# Reshaping an antibody Fv against a SnoaL-like protein

The target is a SnoaL-like domain-containing protein from Sphingomonadales. The binder, an antibody Fv, sits on a mostly helical surface of it.

Target sequence: MTDRYADKPFLRLLDSYVLDAIGHLDAANQQWLISAEPSFRHQFGGEGGWREIVRQRMQFPPGMDAAIVETWEKGRVRYREGTGEEADPVAFANTFVDTNFPH

Starting Fv: VH: QVQLVQSGAEVKKPGASVKVSCKAFGYTFEDLFIHWVRQAPGQGLEWVGWILPKNGKTNYAQKFQGRVTMTRDTSISTAYMELSRLRSDDTAVYYCARDLGHIYSLDIWGQGTMVTVSS VL: DIQMTQSPSSVSASVGDRVTIACRASESIDDDLNWYQQRPGKAPQLLIYAASRLLSGVPSRFSGSGSGTDFTLTINSLQPEDFATYYCQQGRRLPLTFGGGTKLEIK

The site runs from target A67 to T83 on one helical stretch, through a loop, and on to another from A91 to N100. Antibody residues are always marked heavy or light, and unmarked residues belong to the target. Numbering is sequential along each chain and follows no antibody scheme.

Nothing here is measured: all structures and effects on binding are computed predictions. Each step tries one or more swaps on the working design, the best one so far.

## Step 1: heavy L52→Y, heavy H102→L and light L55→H

Under heavy L52→Y, heavy H102→L and light L55→H, predicted affinity drops sharply. Beforehand, heavy L52 rests against Y79 and T83, heavy H102 against G75 and Y79, and light L55 against T99. The variant cannot be placed reliably on the target, so no single swap can be blamed. All are discarded.

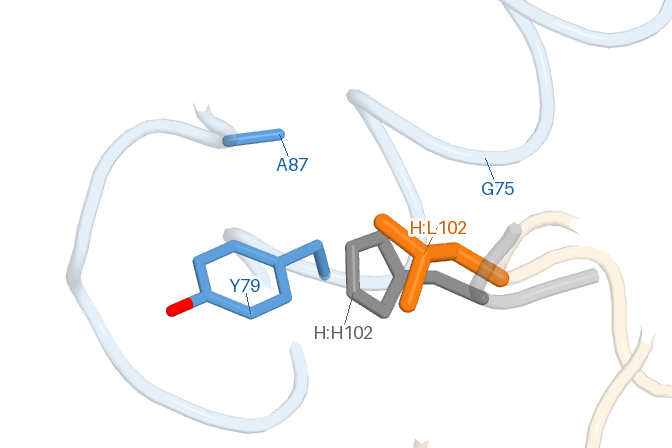
Heavy H102→L near G75, Y79 and A87, with the old side chain gray, the new one orange and target residues blue. Here and below, any dashes link polar atoms that lie close in one sampled model; the text counts only contacts that most of the models share.

## Step 2: light R92→Y

Light R92→Y is predicted to be neutral for binding. In CDR-L3, the arginine sits near the similarly charged R78, which tyrosine only grazes. Removing the apparent repulsion brings no clear gain, so arginine stays.

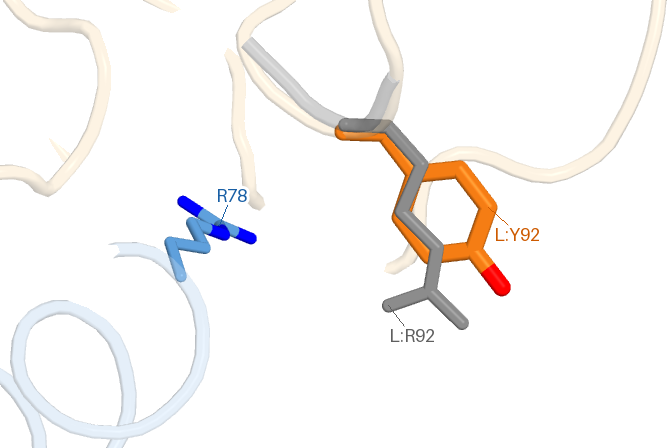
Light R92→Y beside target R78.

## Step 3: heavy W50→V

The heavy W50→V mutant, honestly, looks like a large setback in the prediction. This CDR-H2 tryptophan lies against G82, and with valine no dependable complex emerges. Glycine leaves the helix backbone exposed, and a broad ring probably covers it in a way that valine cannot. Tryptophan is kept.

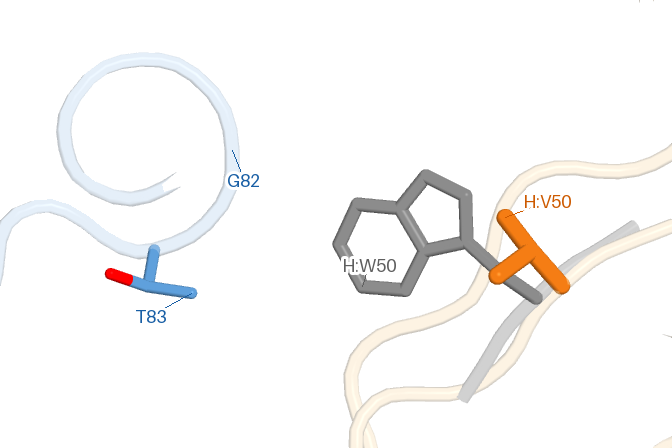
Heavy W50→V near target G82 and T83.

## Step 4: heavy K57→R

Computed binding strength for the heavy K57→R variant seems level with the working design. Either CDR-H2 side chain leans on T83 and hydrogen-bonds to its backbone. Both are long, positive donors apparently doing the same job, and lysine remains.

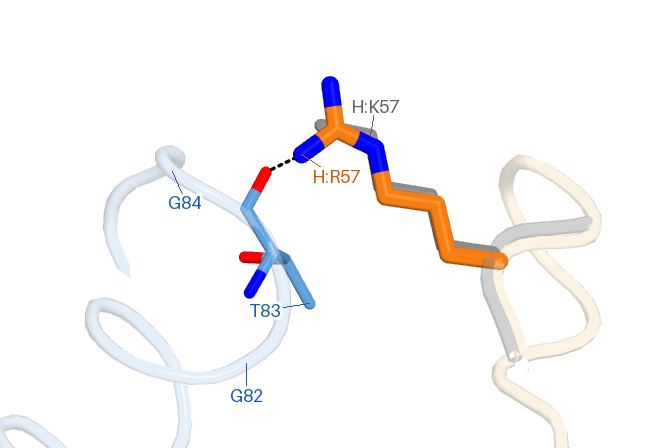
Heavy K57→R near target G82, T83 and G84.

## Step 5: heavy D31→Y, heavy Y104→W and light L55→H

After heavy D31→Y, heavy Y104→W and light L55→H, the Fv is expected to bind as before. Heavy Y31 replaces a like-charge pairing with D88 by a hydrogen bond to its backbone, and reaches F92 as well as A91. Heavy W104 keeps the contact with R78.

Light H55, however, leaves T99 and only brushes N100. Heavy L100 and heavy D107 also lose T99, and light Y49 loses its hydrogen bond to N100. Gains and losses may cancel, and none of the swaps is kept.

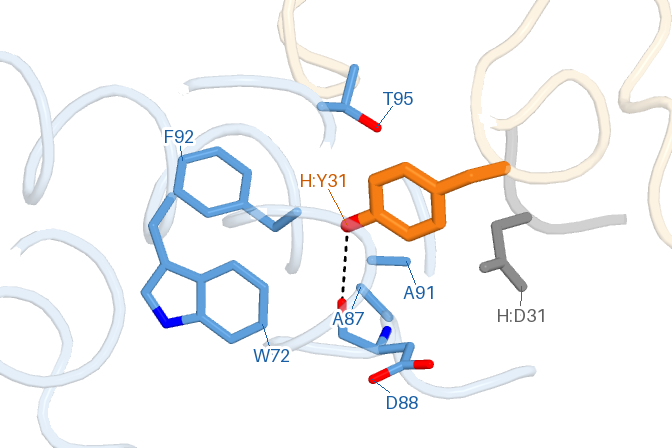
Heavy D31→Y among target residues including D88, A91 and F92.

## Step 6: light D31→N

With light D31→N, the Fv ranks above the working design in predicted binding. The CDR-L1 aspartate forms a salt bridge with K74 but also sits close to the negative E70. Asparagine, similar in size but neutral, hydrogen-bonds to both. Relief from repulsion seems to outweigh the lost salt bridge, and the swap joins the working design.

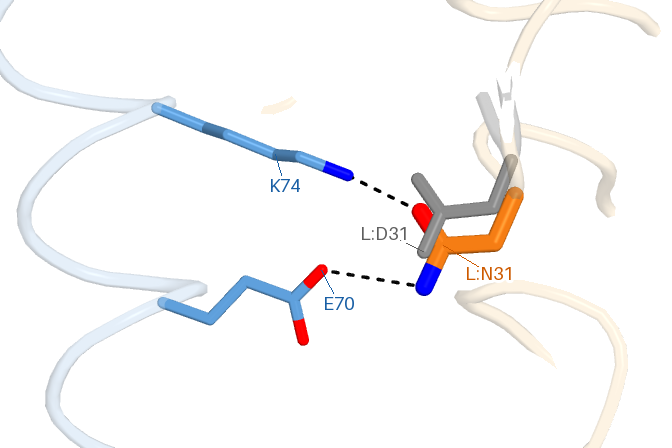
Light D31→N beside target E70 and K74.

## Step 7: light R53→Y

Under light R53→Y, modelled affinity holds steady. Arginine and tyrosine both rest on A67 from CDR-L2, suggesting that its small methyl group accepts either a long chain or a ring. The swap is set aside.

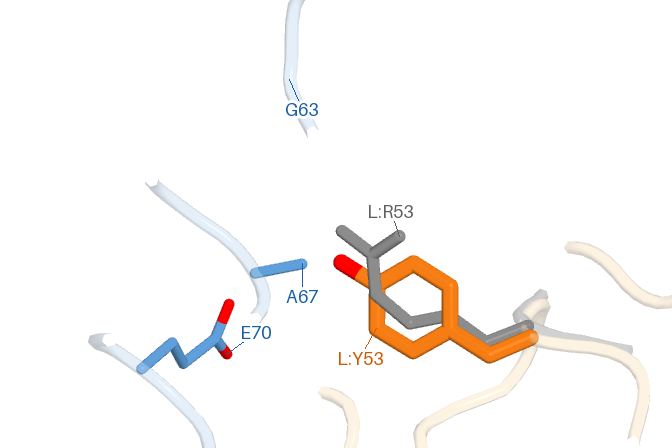
Light R53→Y near target G63, A67 and E70.

## Step 8: heavy H102→L

On its own, heavy H102→L is predicted to be detrimental to binding. Leucine still meets G75 and Y79 from CDR-H3, and heavy F33 gains contact with T83, so the contacts do not explain the loss. Histidine's flat, polar ring may simply fit better, and it stays.

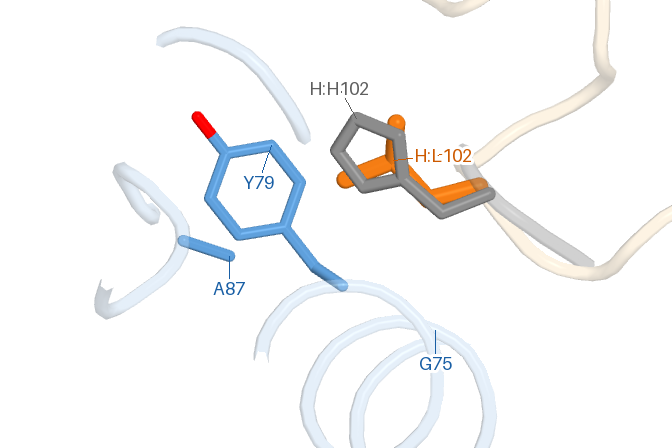
Heavy H102→L near target G75, Y79 and A87.

## Step 9: light R53→V

The light R53→V mutant looks like a wash in the prediction. Valine gives up A67 and only skims N100. Together with the tyrosine result, this suggests that the A67 contact contributes little. The working design is unchanged.

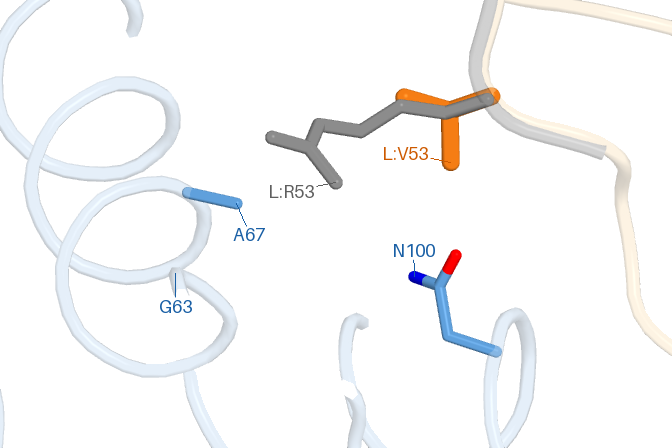
Light R53→V with target G63, A67 and N100.

## Step 10: heavy Y104→G

Predicted binding strength for the heavy Y104→G variant is lower than for the working design. The tyrosine lies against R78, whereas glycine makes no lasting contact. Removing the side chain may both uncover R78 and loosen CDR-H3, and the swap is dropped.

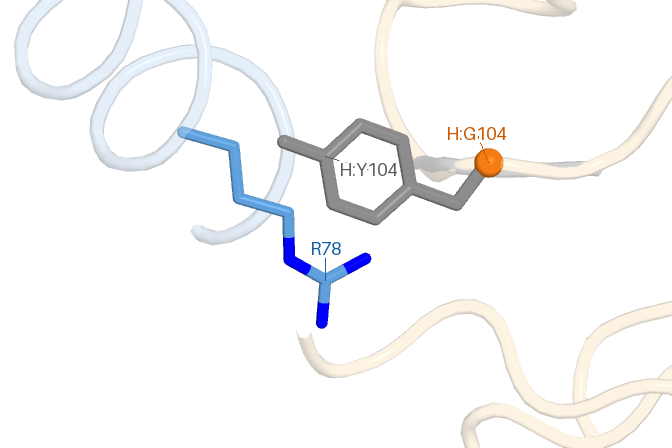
Heavy Y104→G beside target R78.

## Step 11: heavy W50→I, heavy H102→S and light Y49→L

After heavy W50→I, heavy H102→S and light Y49→L, the Fv is expected to bind far more loosely. Heavy I50 loses G82, and heavy S102 only grazes G75, Y79 and their neighbours. In the framework, light L49 loses the tyrosine's packing and hydrogen bond with N100.

The Fv shifts, bringing heavy F33 onto G82 and T83 while heavy D31 leaves A91 and heavy I103 leaves T71. Losing several rings at once plausibly unseats it, though their shares cannot be separated. Nothing carries forward.

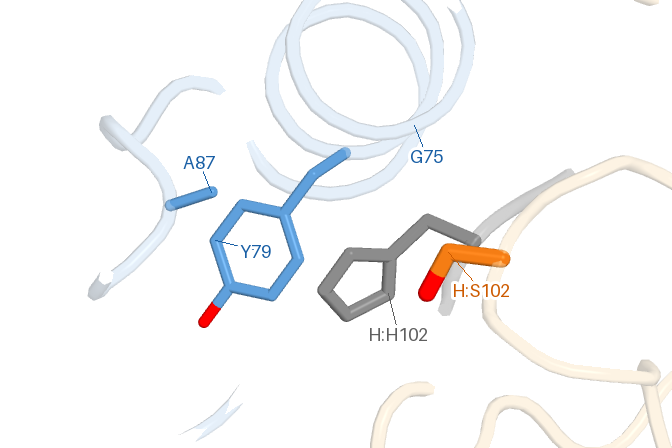
Heavy H102→S near target G75, Y79 and A87.

## Step 12: heavy Y104→Q

With heavy Y104→Q, the Fv ranks alongside the working design in computed binding. Glutamine hardly reaches R78, while heavy F33 picks up T83. Close aromatic packing on R78 therefore seems dispensable, and glycine's cost may owe more to loop flexibility. Tyrosine remains.

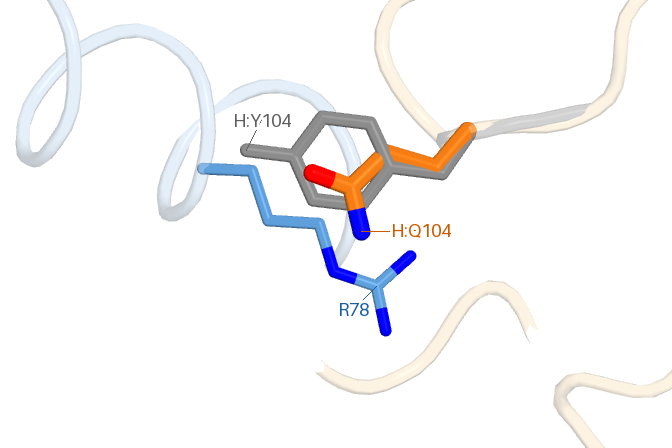
Heavy Y104→Q beside target R78.

## Step 13: light D32→Q

Under light D32→Q, predicted affinity falls steeply. This CDR-L1 aspartate forms salt bridges with K74 and R78, and with neutral glutamine no reliable binding arrangement is found. Compare light position 31, which faces mixed charges and benefits from a neutral amide. Here both partners are positive, so the negative charge probably anchors the interface. Aspartate stays.

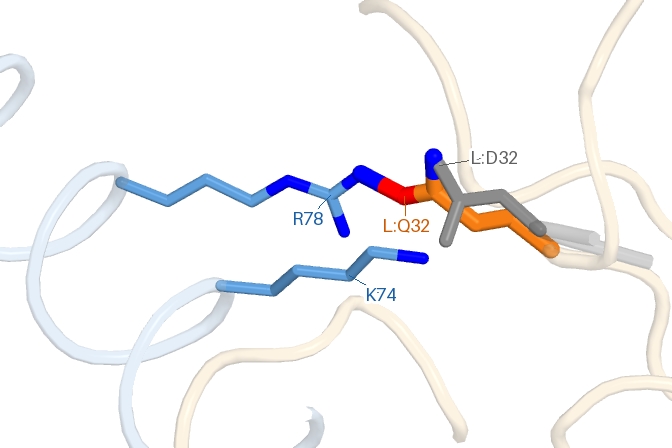
Light D32→Q beside target K74 and R78.

## Step 14: heavy Y104→R

Relative to the working design, heavy Y104→R is predicted to be neutral for binding. Arginine lies against R78 despite their shared charge. The backbone of light G91 loses its hydrogen bond to R78, and heavy F33 gains T83. The position seems to accept quite different sizeable side chains, but the swap is not adopted.

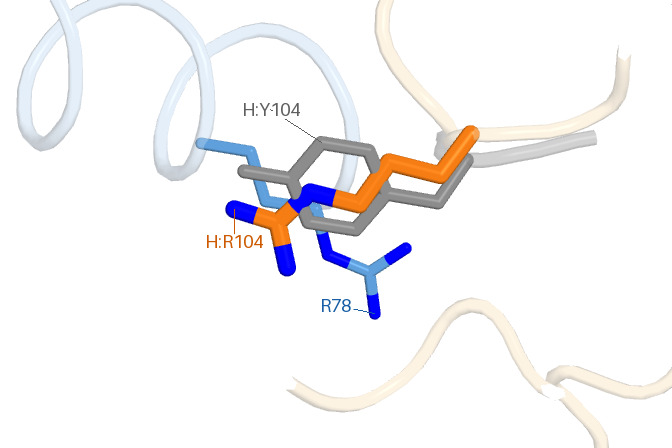
Heavy Y104→R beside target R78.

## Step 15: heavy G101→F

Honestly, the heavy G101→F mutant looks like an improvement in the prediction. Glycine in CDR-H3 only skims G75, F92 and T95, while phenylalanine settles against T71, F92, T95, F96 and T99. The ring probably fills vacant space lined by aromatic rings and threonine methyl groups.

Nearby, heavy D31 no longer sits close to the like-charged D88, heavy L32 eases off T95, and heavy D107 loses its hydrogen bond to T99. The swap enters the working design.

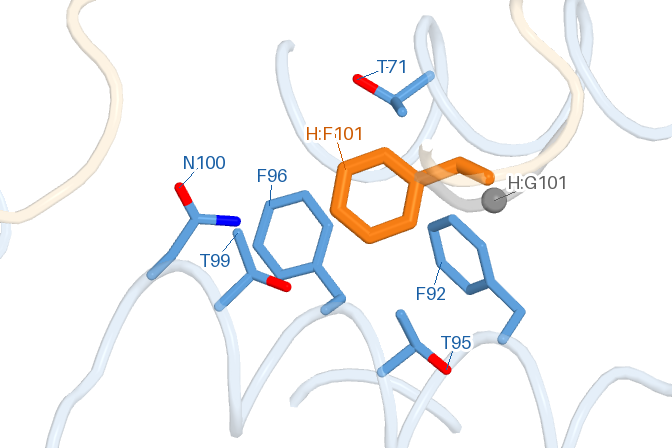
Heavy G101→F among target T71, F92, T95, F96, T99 and N100.

## Step 16: light D30→S

Modelled binding strength for the light D30→S variant seems level with the working design. Neither residue holds a contact with the target from this CDR-L1 position. Light G91 gains a backbone hydrogen bond to R78 without evident benefit, and the swap is left out at this step.

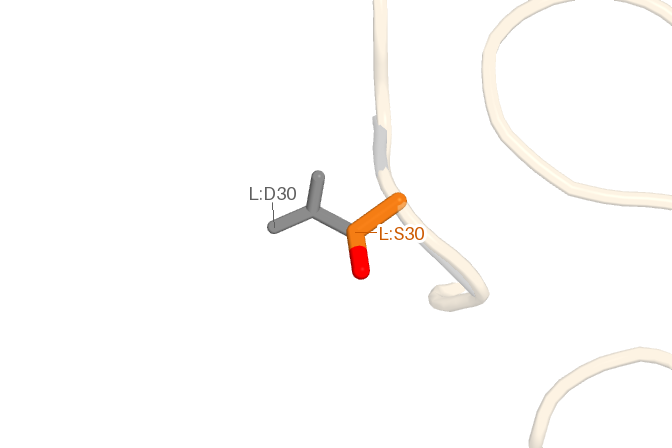
Light D30→S, with no target residue close enough to draw.

## Step 17: heavy T28→N, heavy L32→P and light D30→S

After heavy T28→N, heavy L32→P and light D30→S, the Fv is expected to bind tighter. The contacts offer little explanation: heavy N28 newly brushes A91, heavy P32 gives up leucine's faint touch on T95, and light S30 stays clear of the target.

Light D30→S is neutral alone, which points toward the CDR-H1 swaps or the combination. Proline might steady that loop, but no variant isolates it. All three carry forward.

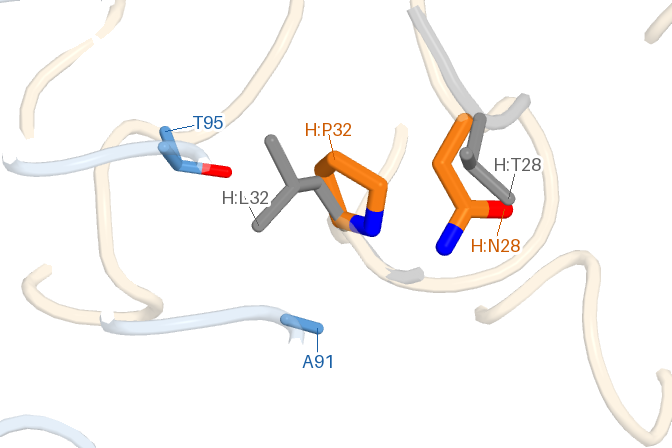
Heavy T28→N and heavy L32→P near target A91 and T95.

## Step 18: heavy N28→L, heavy H102→L and light D32→W

With heavy N28→L, heavy H102→L and light D32→W, the Fv ranks far below the working design in predicted binding. Beforehand, heavy N28 brushes A91, heavy H102 meets G75 and Y79, and light D32 pairs with K74 and R78. Afterward there is no trustworthy complex to inspect. Earlier single swaps make the latter two positions likely contributors, and the set is discarded.

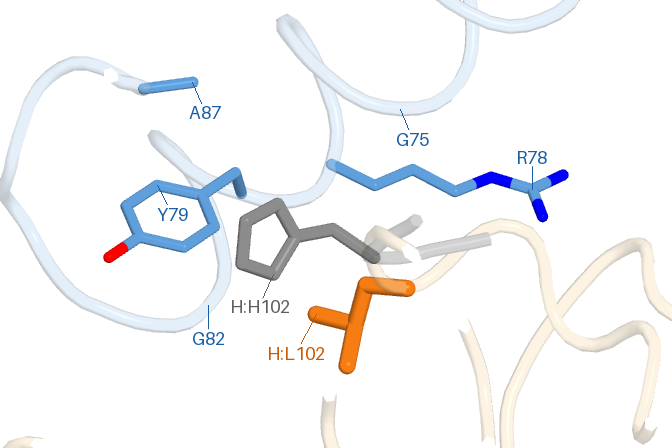
Heavy H102→L among target G75, R78, Y79, G82 and A87.

## The final design

The best design comes from step 17 and carries heavy T28→N, heavy L32→P, heavy G101→F, light D30→S and light D31→N. Its predicted binding is far better than that of the starting Fv, and its interface is modelled with confidence.

Final Fv: VH: QVQLVQSGAEVKKPGASVKVSCKAFGYNFEDPFIHWVRQAPGQGLEWVGWILPKNGKTNYAQKFQGRVTMTRDTSISTAYMELSRLRSDDTAVYYCARDLFHIYSLDIWGQGTMVTVSS VL: DIQMTQSPSSVSASVGDRVTIACRASESISNDLNWYQQRPGKAPQLLIYAASRLLSGVPSRFSGSGSGTDFTLTINSLQPEDFATYYCQQGRRLPLTFGGGTKLEIK

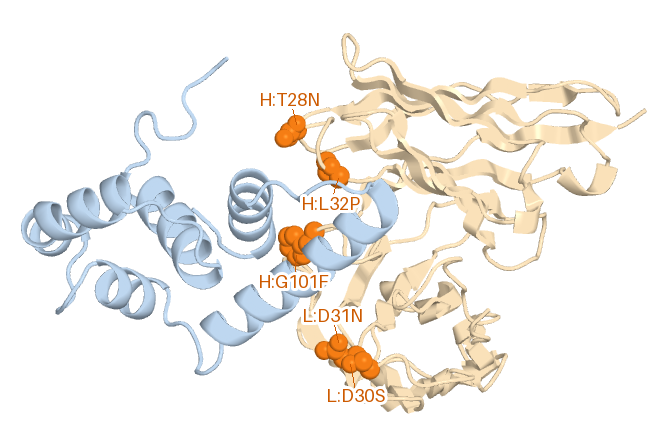
The whole final complex, with the target pale blue, the binder pale orange and side chains that differ from the start as orange spheres.

## What this target wants from a binder

The predictions favor charge matched to its immediate surroundings: an acid at light 32, facing K74 and R78, and a neutral hydrogen-bonding amide at light 31, where E70 adjoins K74.

They also favor rings against the helices: phenylalanine at heavy 101 by F92 and F96, histidine at heavy 102 on G75 and Y79, and tryptophan at heavy 50 over G82. Heavy N28, heavy P32 and light S30 are favored as a group, for uncertain reasons. Heavy 104 accepts tyrosine, glutamine or arginine, while heavy 57, light 53 and light 92 tolerate the alternatives tried.

By these predictions, the changes to avoid are removing the charge at light 32, shrinking heavy 50, replacing the ring at heavy 102 and putting glycine at heavy 104.